# Designing a minibinder against the AP-4 mu subunit

The target is the MHD domain of the AP-4 complex mu subunit from Dictyostelium discoideum. The site spans strands carrying Tyr5, Asp7, Asn164, Pro264 and Arg287 to Tyr291, along with neighboring loops.

Target sequence: DNEIYIDLCERLTVLYSSNGTILRNEITGKIQMKSYLRGNPALSLGLSPEFTFKTIANRDESNENEIDNNNIGGVSNLSAPSSNTTSFIVDDCSFHECAGSGFQPNNTINFKPPQGDFTLLKYRISNNNYTPFLVKTNLESTIRNRFDLVVTIRSNFSNKVVPNFIFVSIPVPKSTKSLTHSLDYGSQNQKVEYKQSTQAGNLVFWSIKKLRGGMETILRIQIHVDGATSSSSNNNQQQQQPQIDVGSTLRKEIGPIGLEFSIPQFSCSTLQIKFLKMLGSNISPIRWIRYITDSKSFVSR

Starting 70-residue binder: MEGESDEEYIKRLAKGLIKVVETGDEEAFLRNFPGISKRGLDFLKEIVEAAMEDDDEDIEDLMFQLENIQ

This is the structural model for those sequences.
């Protein structure tokens, strides 16, 4: 079968702080290939958008060495390939040996694919501010021993894109005695399960099968807890003791919210394969191309 | 085929892929799609199996995933 198969796979690591700021937003990606092409054809792979690279010389880059200073004197090192590439900065990448010198000037990769499986390109992006899901939580405690938690999830991508699944885990306090929930509009493809006393504690699991891009869905949870406190119960004769300690302490037991997902025909970085051709020709081999973005770790407060 | 638009082909392909996943009858699929190799079929089946939906679902979403696959 004189064909080549290509998977552009991205895995996303996102960590939000308790204040909602992004602490980590990293994409690790690869272009995985399976070649059954006859002969030993040289190929040209065109990518978009154009890469802007940040080369990493070692793993201990927190201080940034003076090596960059030594190269400033005569050379603008990384040529920006075009005027509209400001949004795609790759921290590092590595090429399979079949690709020789890596990128060519016009954002192409020339290579001679070996037979069978190989990874043409691996890359990492850590300067991304985009996330495919926006997660918002609101927690109210207006009645003693009751919390009203609202979790909102929005699909932040094109309305042509539908995730294969979204699986949400929500830890709730150990002292939870009972829990009720409600789902809003459009919830027929959603399930909510509450499981007490698991090895990981008390967890709400929320499965969402069809949250098309641009859509939003809400889970409301009513949590009833014991009246017990976690403070030392030696004496209680203080007037200025923190009276919010019950709500404050129990807030820390809610979350972090975990998301697992798989999004087909979607590249989180926007990286796309524009063409695959025989080198020096407009003739293309028979090729199959897939995109997928998966969660590696997606944690939100 | 003559007279079959790209959209009609993609729709027929999507329906054939759903049927293969449901029945396991790969030989029937390969007869109906002679331009697709066994390896091509395995590649396409992974797309449908990852979606894990019944055939009563939105076929247009599967068609979108198959669009521009070659």

All structures and outcomes here are computed by a prediction model, not measured. Each mutant is compared with the parent sequence, the best design so far. Mutated residues are the binder's, and their contact partners are the target's.

## 1. Ala50 to Glu, Ile69 to Ser

Q: Ala50 in helix 3 grazes Asn164. Loop residue Ile69 packs against Trp288 and forms a backbone hydrogen bond with Ile289. Does this mutant qualify as an improvement?

A: It doesn't; predicted binding drops sharply, with no reliable pose. Losing hydrophobic bulk beside Trp288 may contribute.

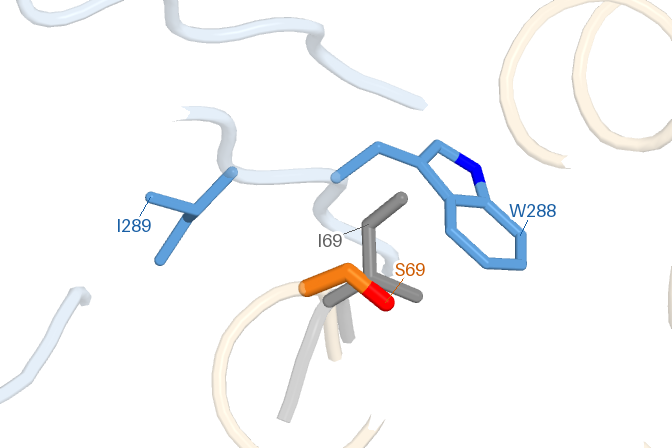
Ile69 to Ser near Trp288 and Ile289, with the old side chain gray, the new one orange and target residues blue. Only one of the repeated predictions is pictured each time, with dashes for its possible hydrogen bonds; the discussion ignores those that don't recur across predictions.

## 2. Phe43 to Glu, Phe64 to Thr

Q: Phe43 in helix 3 sits against Tyr5, Trp288 and Arg290, while Phe64 in helix 4 meets Lys160 and Gln265. What do these mutations do to affinity?

A: They lower predicted affinity greatly, leaving the placement uncertain. A charged glutamate probably suits that largely aromatic patch poorly.

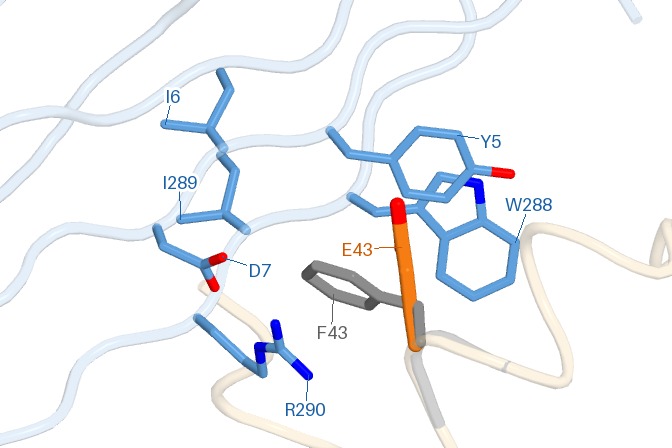
Phe43 to Glu, overlaid on the parent's pose, near Tyr5, Trp288 and Arg290.

## 3. Ile36 to Leu, Arg39 to Asp, Glu53 to Pro, Glu57 to Ala

Q: Ile36 rests on Trp288. Arg39 salt-bridges Asp1 and contacts Tyr5 and Tyr36. Glu53 brushes Lys209, and Glu57 pairs with Lys210. What happens if all four change?

A: Predicted binding gets much weaker, without a convincing pose. Asp39 might repel Asp1, though any of the four could be responsible.

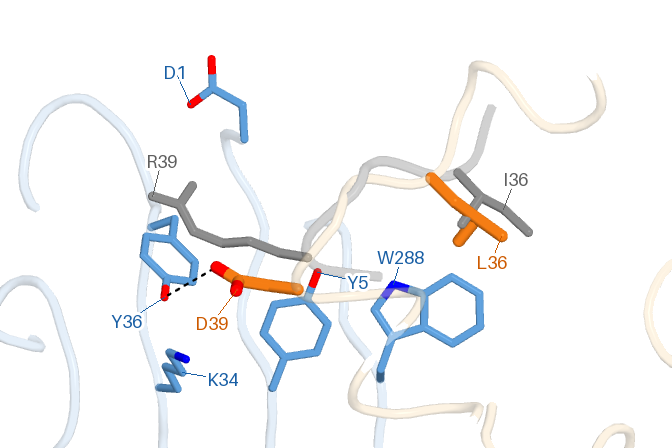
Arg39 to Asp and Ile36 to Leu near Asp1, Tyr5, Tyr36 and Trp288.

## 4. Ala50 to Pro, Phe64 to Asn

Q: Ala50 hardly reaches Asn164, and Phe64 leans on Lys160 and Gln265. Does this pair make the cut?

A: It does; predicted binding goes up, and this becomes the parent sequence. Pro50 packs against Asn164, while Asn64 retains Lys160. The binder's Ala51 and Gln65 gain backbone hydrogen bonds to Lys210 and Gln265, though Gln65 leaves Pro264. The helices may be settling into a better fit.

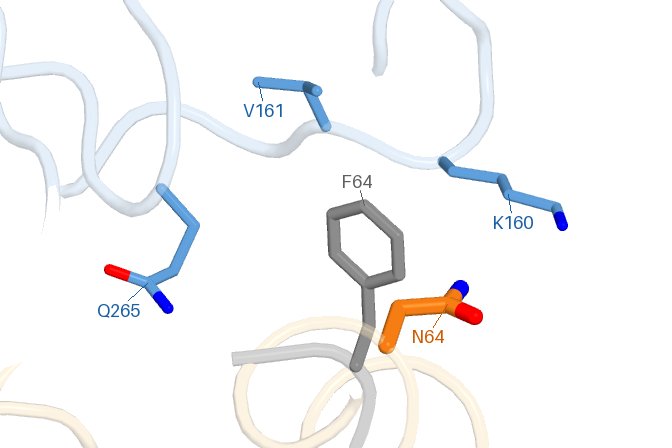
Phe64 to Asn near Lys160, Val161 and Gln265.

## 5. Ile36 to Gln, Glu67 to Asp

Q: In the binder's loops, Ile36 contacts Trp288 and Glu67 skims Lys160. How does affinity respond?

A: Predicted affinity falls steeply. Gln36 still meets Trp288 and Asp67 grazes Gln265, but the binder's Leu44 loses Trp288. A polar residue at 36 may loosen the hydrophobic cluster around that ring.

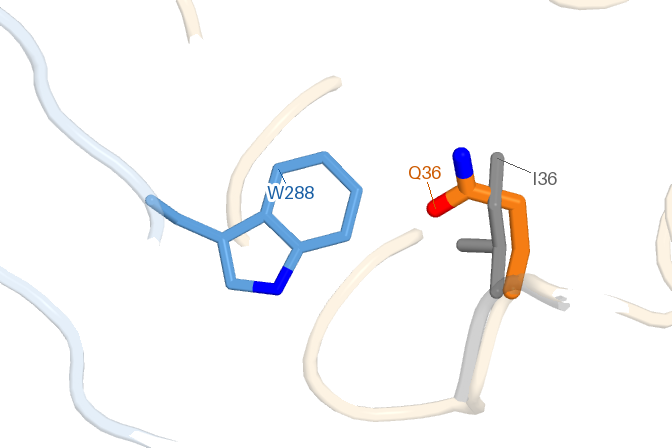
Ile36 to Gln beside Trp288.

## 6. Glu46 to Lys, Glu57 to Tyr

Q: Glu46 in helix 3 forms a salt bridge with Arg290, and Glu57 now only brushes Lys210. What happens with these substitutions?

A: Predicted binding improves, and both carry forward. Lys46 pairs with Asp7 while lying against the like-charged Arg290, and Tyr57 remains peripheral. The binder's Ile47 gains Gln265, but its salt bridges to Lys209 and Arg212 disappear. These trades don't clearly explain the gain.

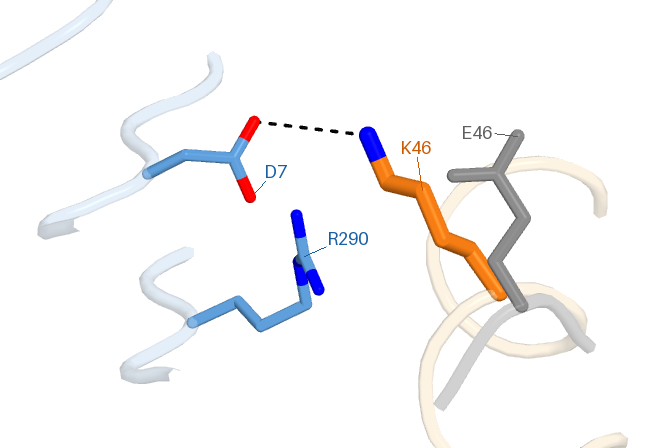
Glu46 to Lys near Asp7 and Arg290.

## 7. Ile47 to Asp, Pro50 to Gln

Q: Along helix 3, Ile47 packs against Gln265 and Arg290, and Pro50 against Asn164. Is this mutant worth keeping?

A: No; predicted binding plunges, and the model cannot place the binder reliably. Aspartate probably cannot replace isoleucine's nonpolar packing, even beside an arginine.

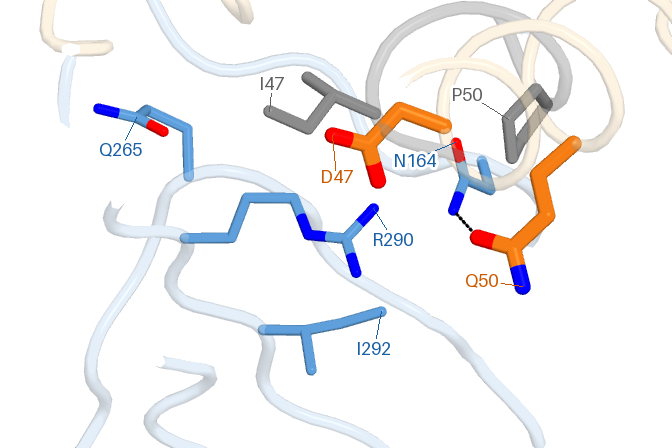
Ile47 to Asp and Pro50 to Gln near Asn164, Gln265 and Arg290.

## 8. Ile36 to Val, Gln70 to Tyr

Q: Both Ile36 and the terminal Gln70 touch Trp288. What does replacing them do to affinity?

A: It lowers predicted affinity. Val36 keeps its contact, but Tyr70 leaves Trp288 and only grazes Arg287. The binder's Lys46 also loses its bridge to Asp7. Thinner coverage of the tryptophan may be the cause.

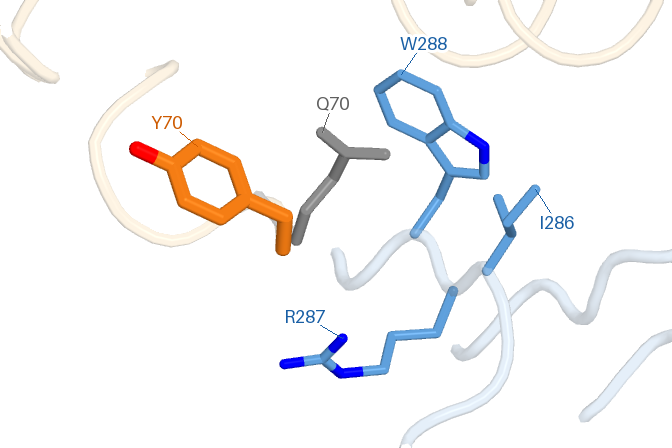
Gln70 to Tyr near Arg287 and Trp288.

## 9. Phe43 to Tyr, Leu44 to Tyr, Asp56 to Tyr, Asp58 to Phe

Q: Phe43 contacts Tyr5 and Trp288 through Arg290, and Leu44 touches Trp288. Asp56 has a backbone hydrogen bond to Lys210, and Asp58 skims Arg212. What happens with these aromatics?

A: Predicted binding becomes far weaker, with no trustworthy pose. The tyrosines may crowd Trp288, and removing acids near basic target loops could add to the cost.

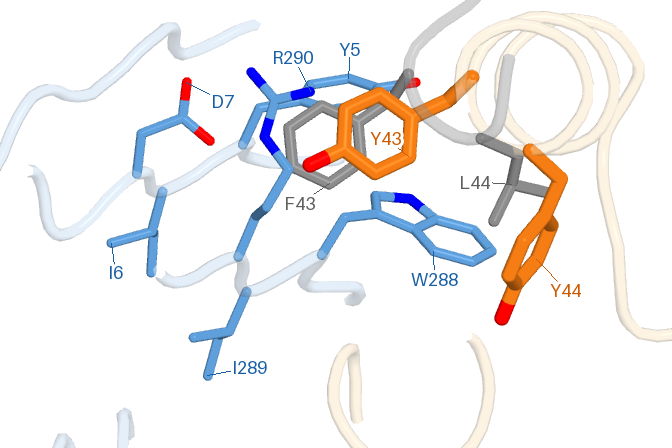
Phe43 to Tyr and Leu44 to Tyr near Tyr5, Trp288 and Arg290.

## 10. Ser5 to Thr, Leu44 to Met, Lys46 to Glu, Gln65 to Leu

Q: Ser5 has no stable partner, Leu44 touches Trp288, Lys46 pairs with Asp7 beside Arg290, and Gln65 in helix 4 meets Gln265. Does this set qualify?

A: It qualifies; predicted binding rises, giving a new parent sequence. Thr5 stays off the interface, Met44 keeps Trp288, and Glu46 restores the Arg290 salt bridge. Leu65 holds Gln265 and adds Pro264, whose nonpolar ring should suit leucine. The binder's Phe43 also gains a backbone hydrogen bond to Arg290. The credit can't be divided among the mutations.

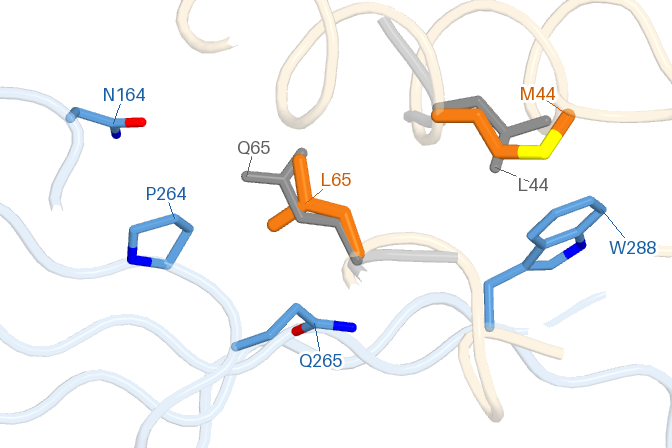
Gln65 to Leu and Leu44 to Met near Pro264, Gln265 and Trp288.

## 11. Glu67 to Ser, Ile69 to Val

Q: Glu67 lightly touches Lys160 and Gln265. Ile69 bonds to Ile289 backbone to backbone and now leans on Arg290. Where does affinity go?

A: Predicted affinity stays about level, so the parent stands. Ser67 grazes Gln265, and Val69 shifts onto Trp288 while keeping the backbone bond, which may matter more than the lost methyl group.

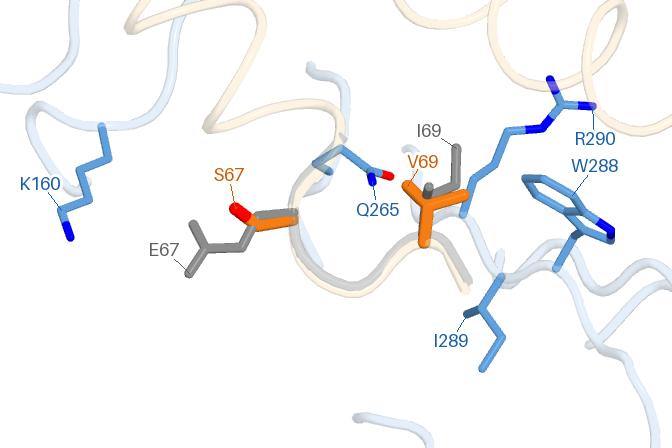
Ile69 to Val and Glu67 to Ser near Gln265, Trp288 and Ile289.

## 12. Glu46 to Met, Ala51 to Gln

Q: Glu46 pairs with Arg290, and Ala51 in helix 3 makes a backbone hydrogen bond to Lys210. What happens here?

A: Little; predicted binding is roughly unchanged, and neither mutation is kept. Met46 packs against Arg290, while Gln51 adds hydrogen bonds to Asn164 and the Val162 backbone. These may offset the missing salt bridge.

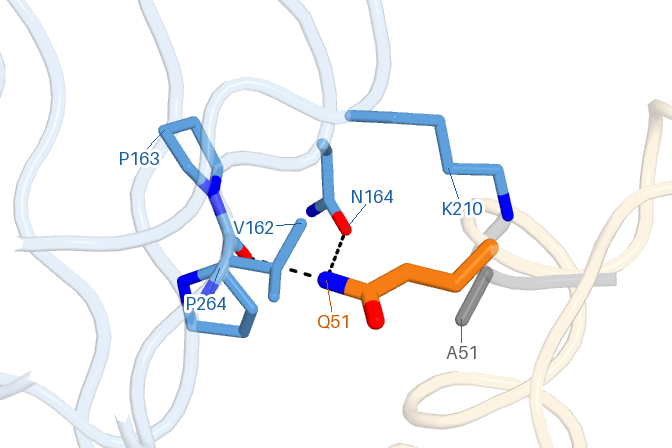
Ala51 to Gln near Val162, Asn164 and Lys210.

## 13. Lys45 to Arg, Ile69 to Val

Q: Lys45 in helix 3 has no lasting target contact, while Ile69 meets Ile289 and Arg290. Does this mutant earn a place?

A: It doesn't; predicted binding is flat. Arg45 finds no partner, and Val69 again keeps the backbone bond and touches Trp288. Valine appears to be tolerated here.

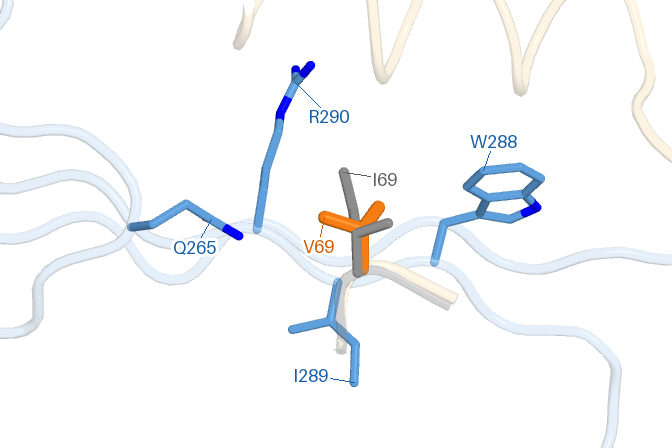
Ile69 to Val near Trp288, Ile289 and Arg290.

## 14. Arg39 to Val, Met44 to Leu

Q: In helix 3, Arg39 pairs with Asp1 and lies against Tyr5 and Tyr36, while Met44 contacts Trp288. What is the effect on affinity?

A: Predicted affinity drops. Both replacements keep their aromatic contacts, but the Asp1 bridge goes, and the binder's Ile47 loses Pro264 and Gln265. Earlier parents carried Leu44, which makes the lost charge a plausible, unproven cause.

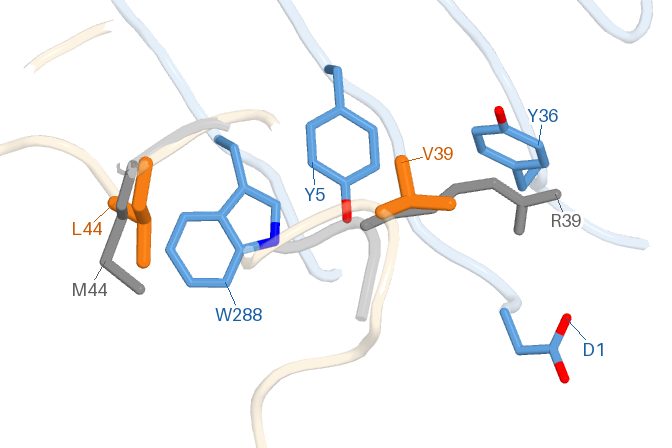
Arg39 to Val and Met44 to Leu near Asp1, Tyr5, Tyr36 and Trp288.

## 15. Lys19 to Glu, Arg31 to Lys, Leu62 to Ile, Asn64 to Tyr

Q: Of these helical residues, only Asn64 steadily touches the target, at Lys160. What happens to binding?

A: The prediction hardly moves, so the parent stays. Tyr64 adds Val161 and Gln265, but the binder's Phe43 and Ile47 shed some contacts, possibly cancelling the benefit.

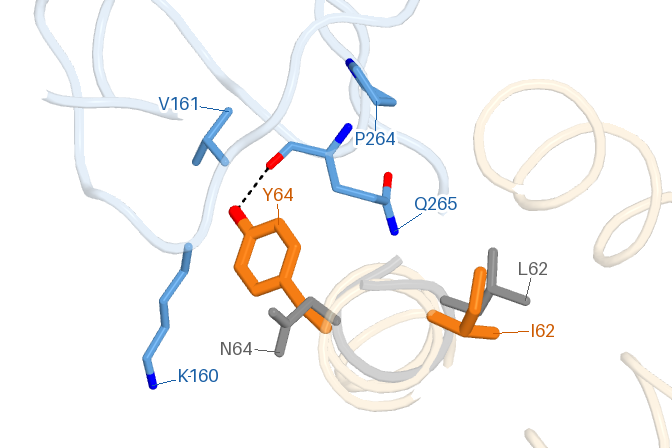
Asn64 to Tyr and Leu62 to Ile near Lys160, Val161 and Gln265.

## 16. Gly40 to Tyr, Ile69 to Leu

Q: Gly40 in helix 3 makes a backbone hydrogen bond to Tyr5, and Ile69 meets Ile289 and Arg290. Does this pair pass?

A: No; predicted binding goes down. Leu69 preserves its contacts and Tyr40 packs against Tyr5 and Trp288, but the binder's Ile36 and Met44 both lose Trp288. The added ring probably displaces them.

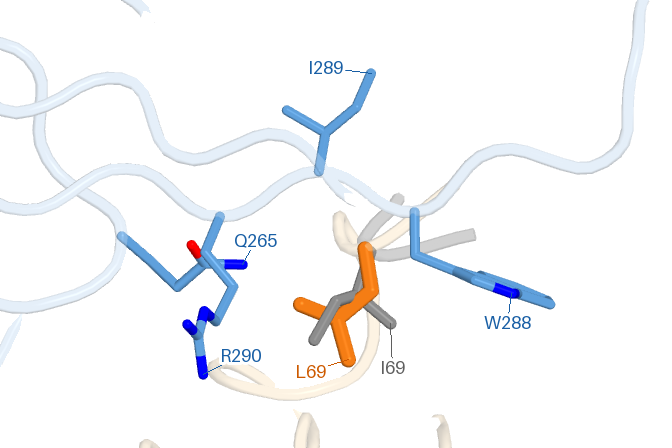
Ile69 to Leu near Trp288, Ile289 and Arg290.

## What this target wants

The best design is mutant 10, with a confidently modelled interface and far better predicted binding than the start. It carries Thr5, Met44, Pro50, Tyr57, Asn64 and Leu65.

Final sequence: MEGETDEEYIKRLAKGLIKVVETGDEEAFLRNFPGISKRGLDFMKEIVEPAMEDDDYDIEDLMNLLENIQ

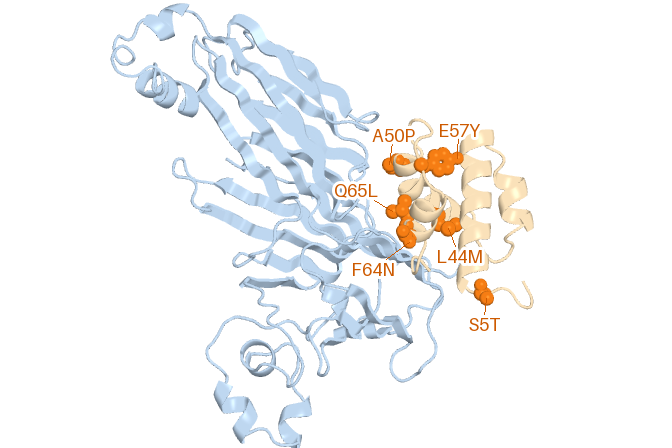
The final complex, with the target pale blue, the binder pale orange and side chains that differ from the start as orange spheres.

The predictions favor nonpolar packing around the target's Tyr5, Trp288 and Arg290, supplied by the binder's Ile36, Phe43, Met44 and Ile47, with Gly40 leaving room. Ile or Val at binder position 69 keeps the backbone bond to Ile289, and Gln70 adds cover on Trp288. Nearby, the binder's Pro50 fits against Asn164 and its Leu65 against Pro264.

At the edges, the favored design pairs Arg39 with the target's Asp1, Glu46 with Arg290, and other acids with Lys209 and Arg212. Binder positions 46 and 64 accept varied side chains.

Although mutations were always tested in combination, the predictions argue against polar residues at binder positions 36, 43 and 47, tyrosines crowding the target's Trp288, and removing the positive charge at 39.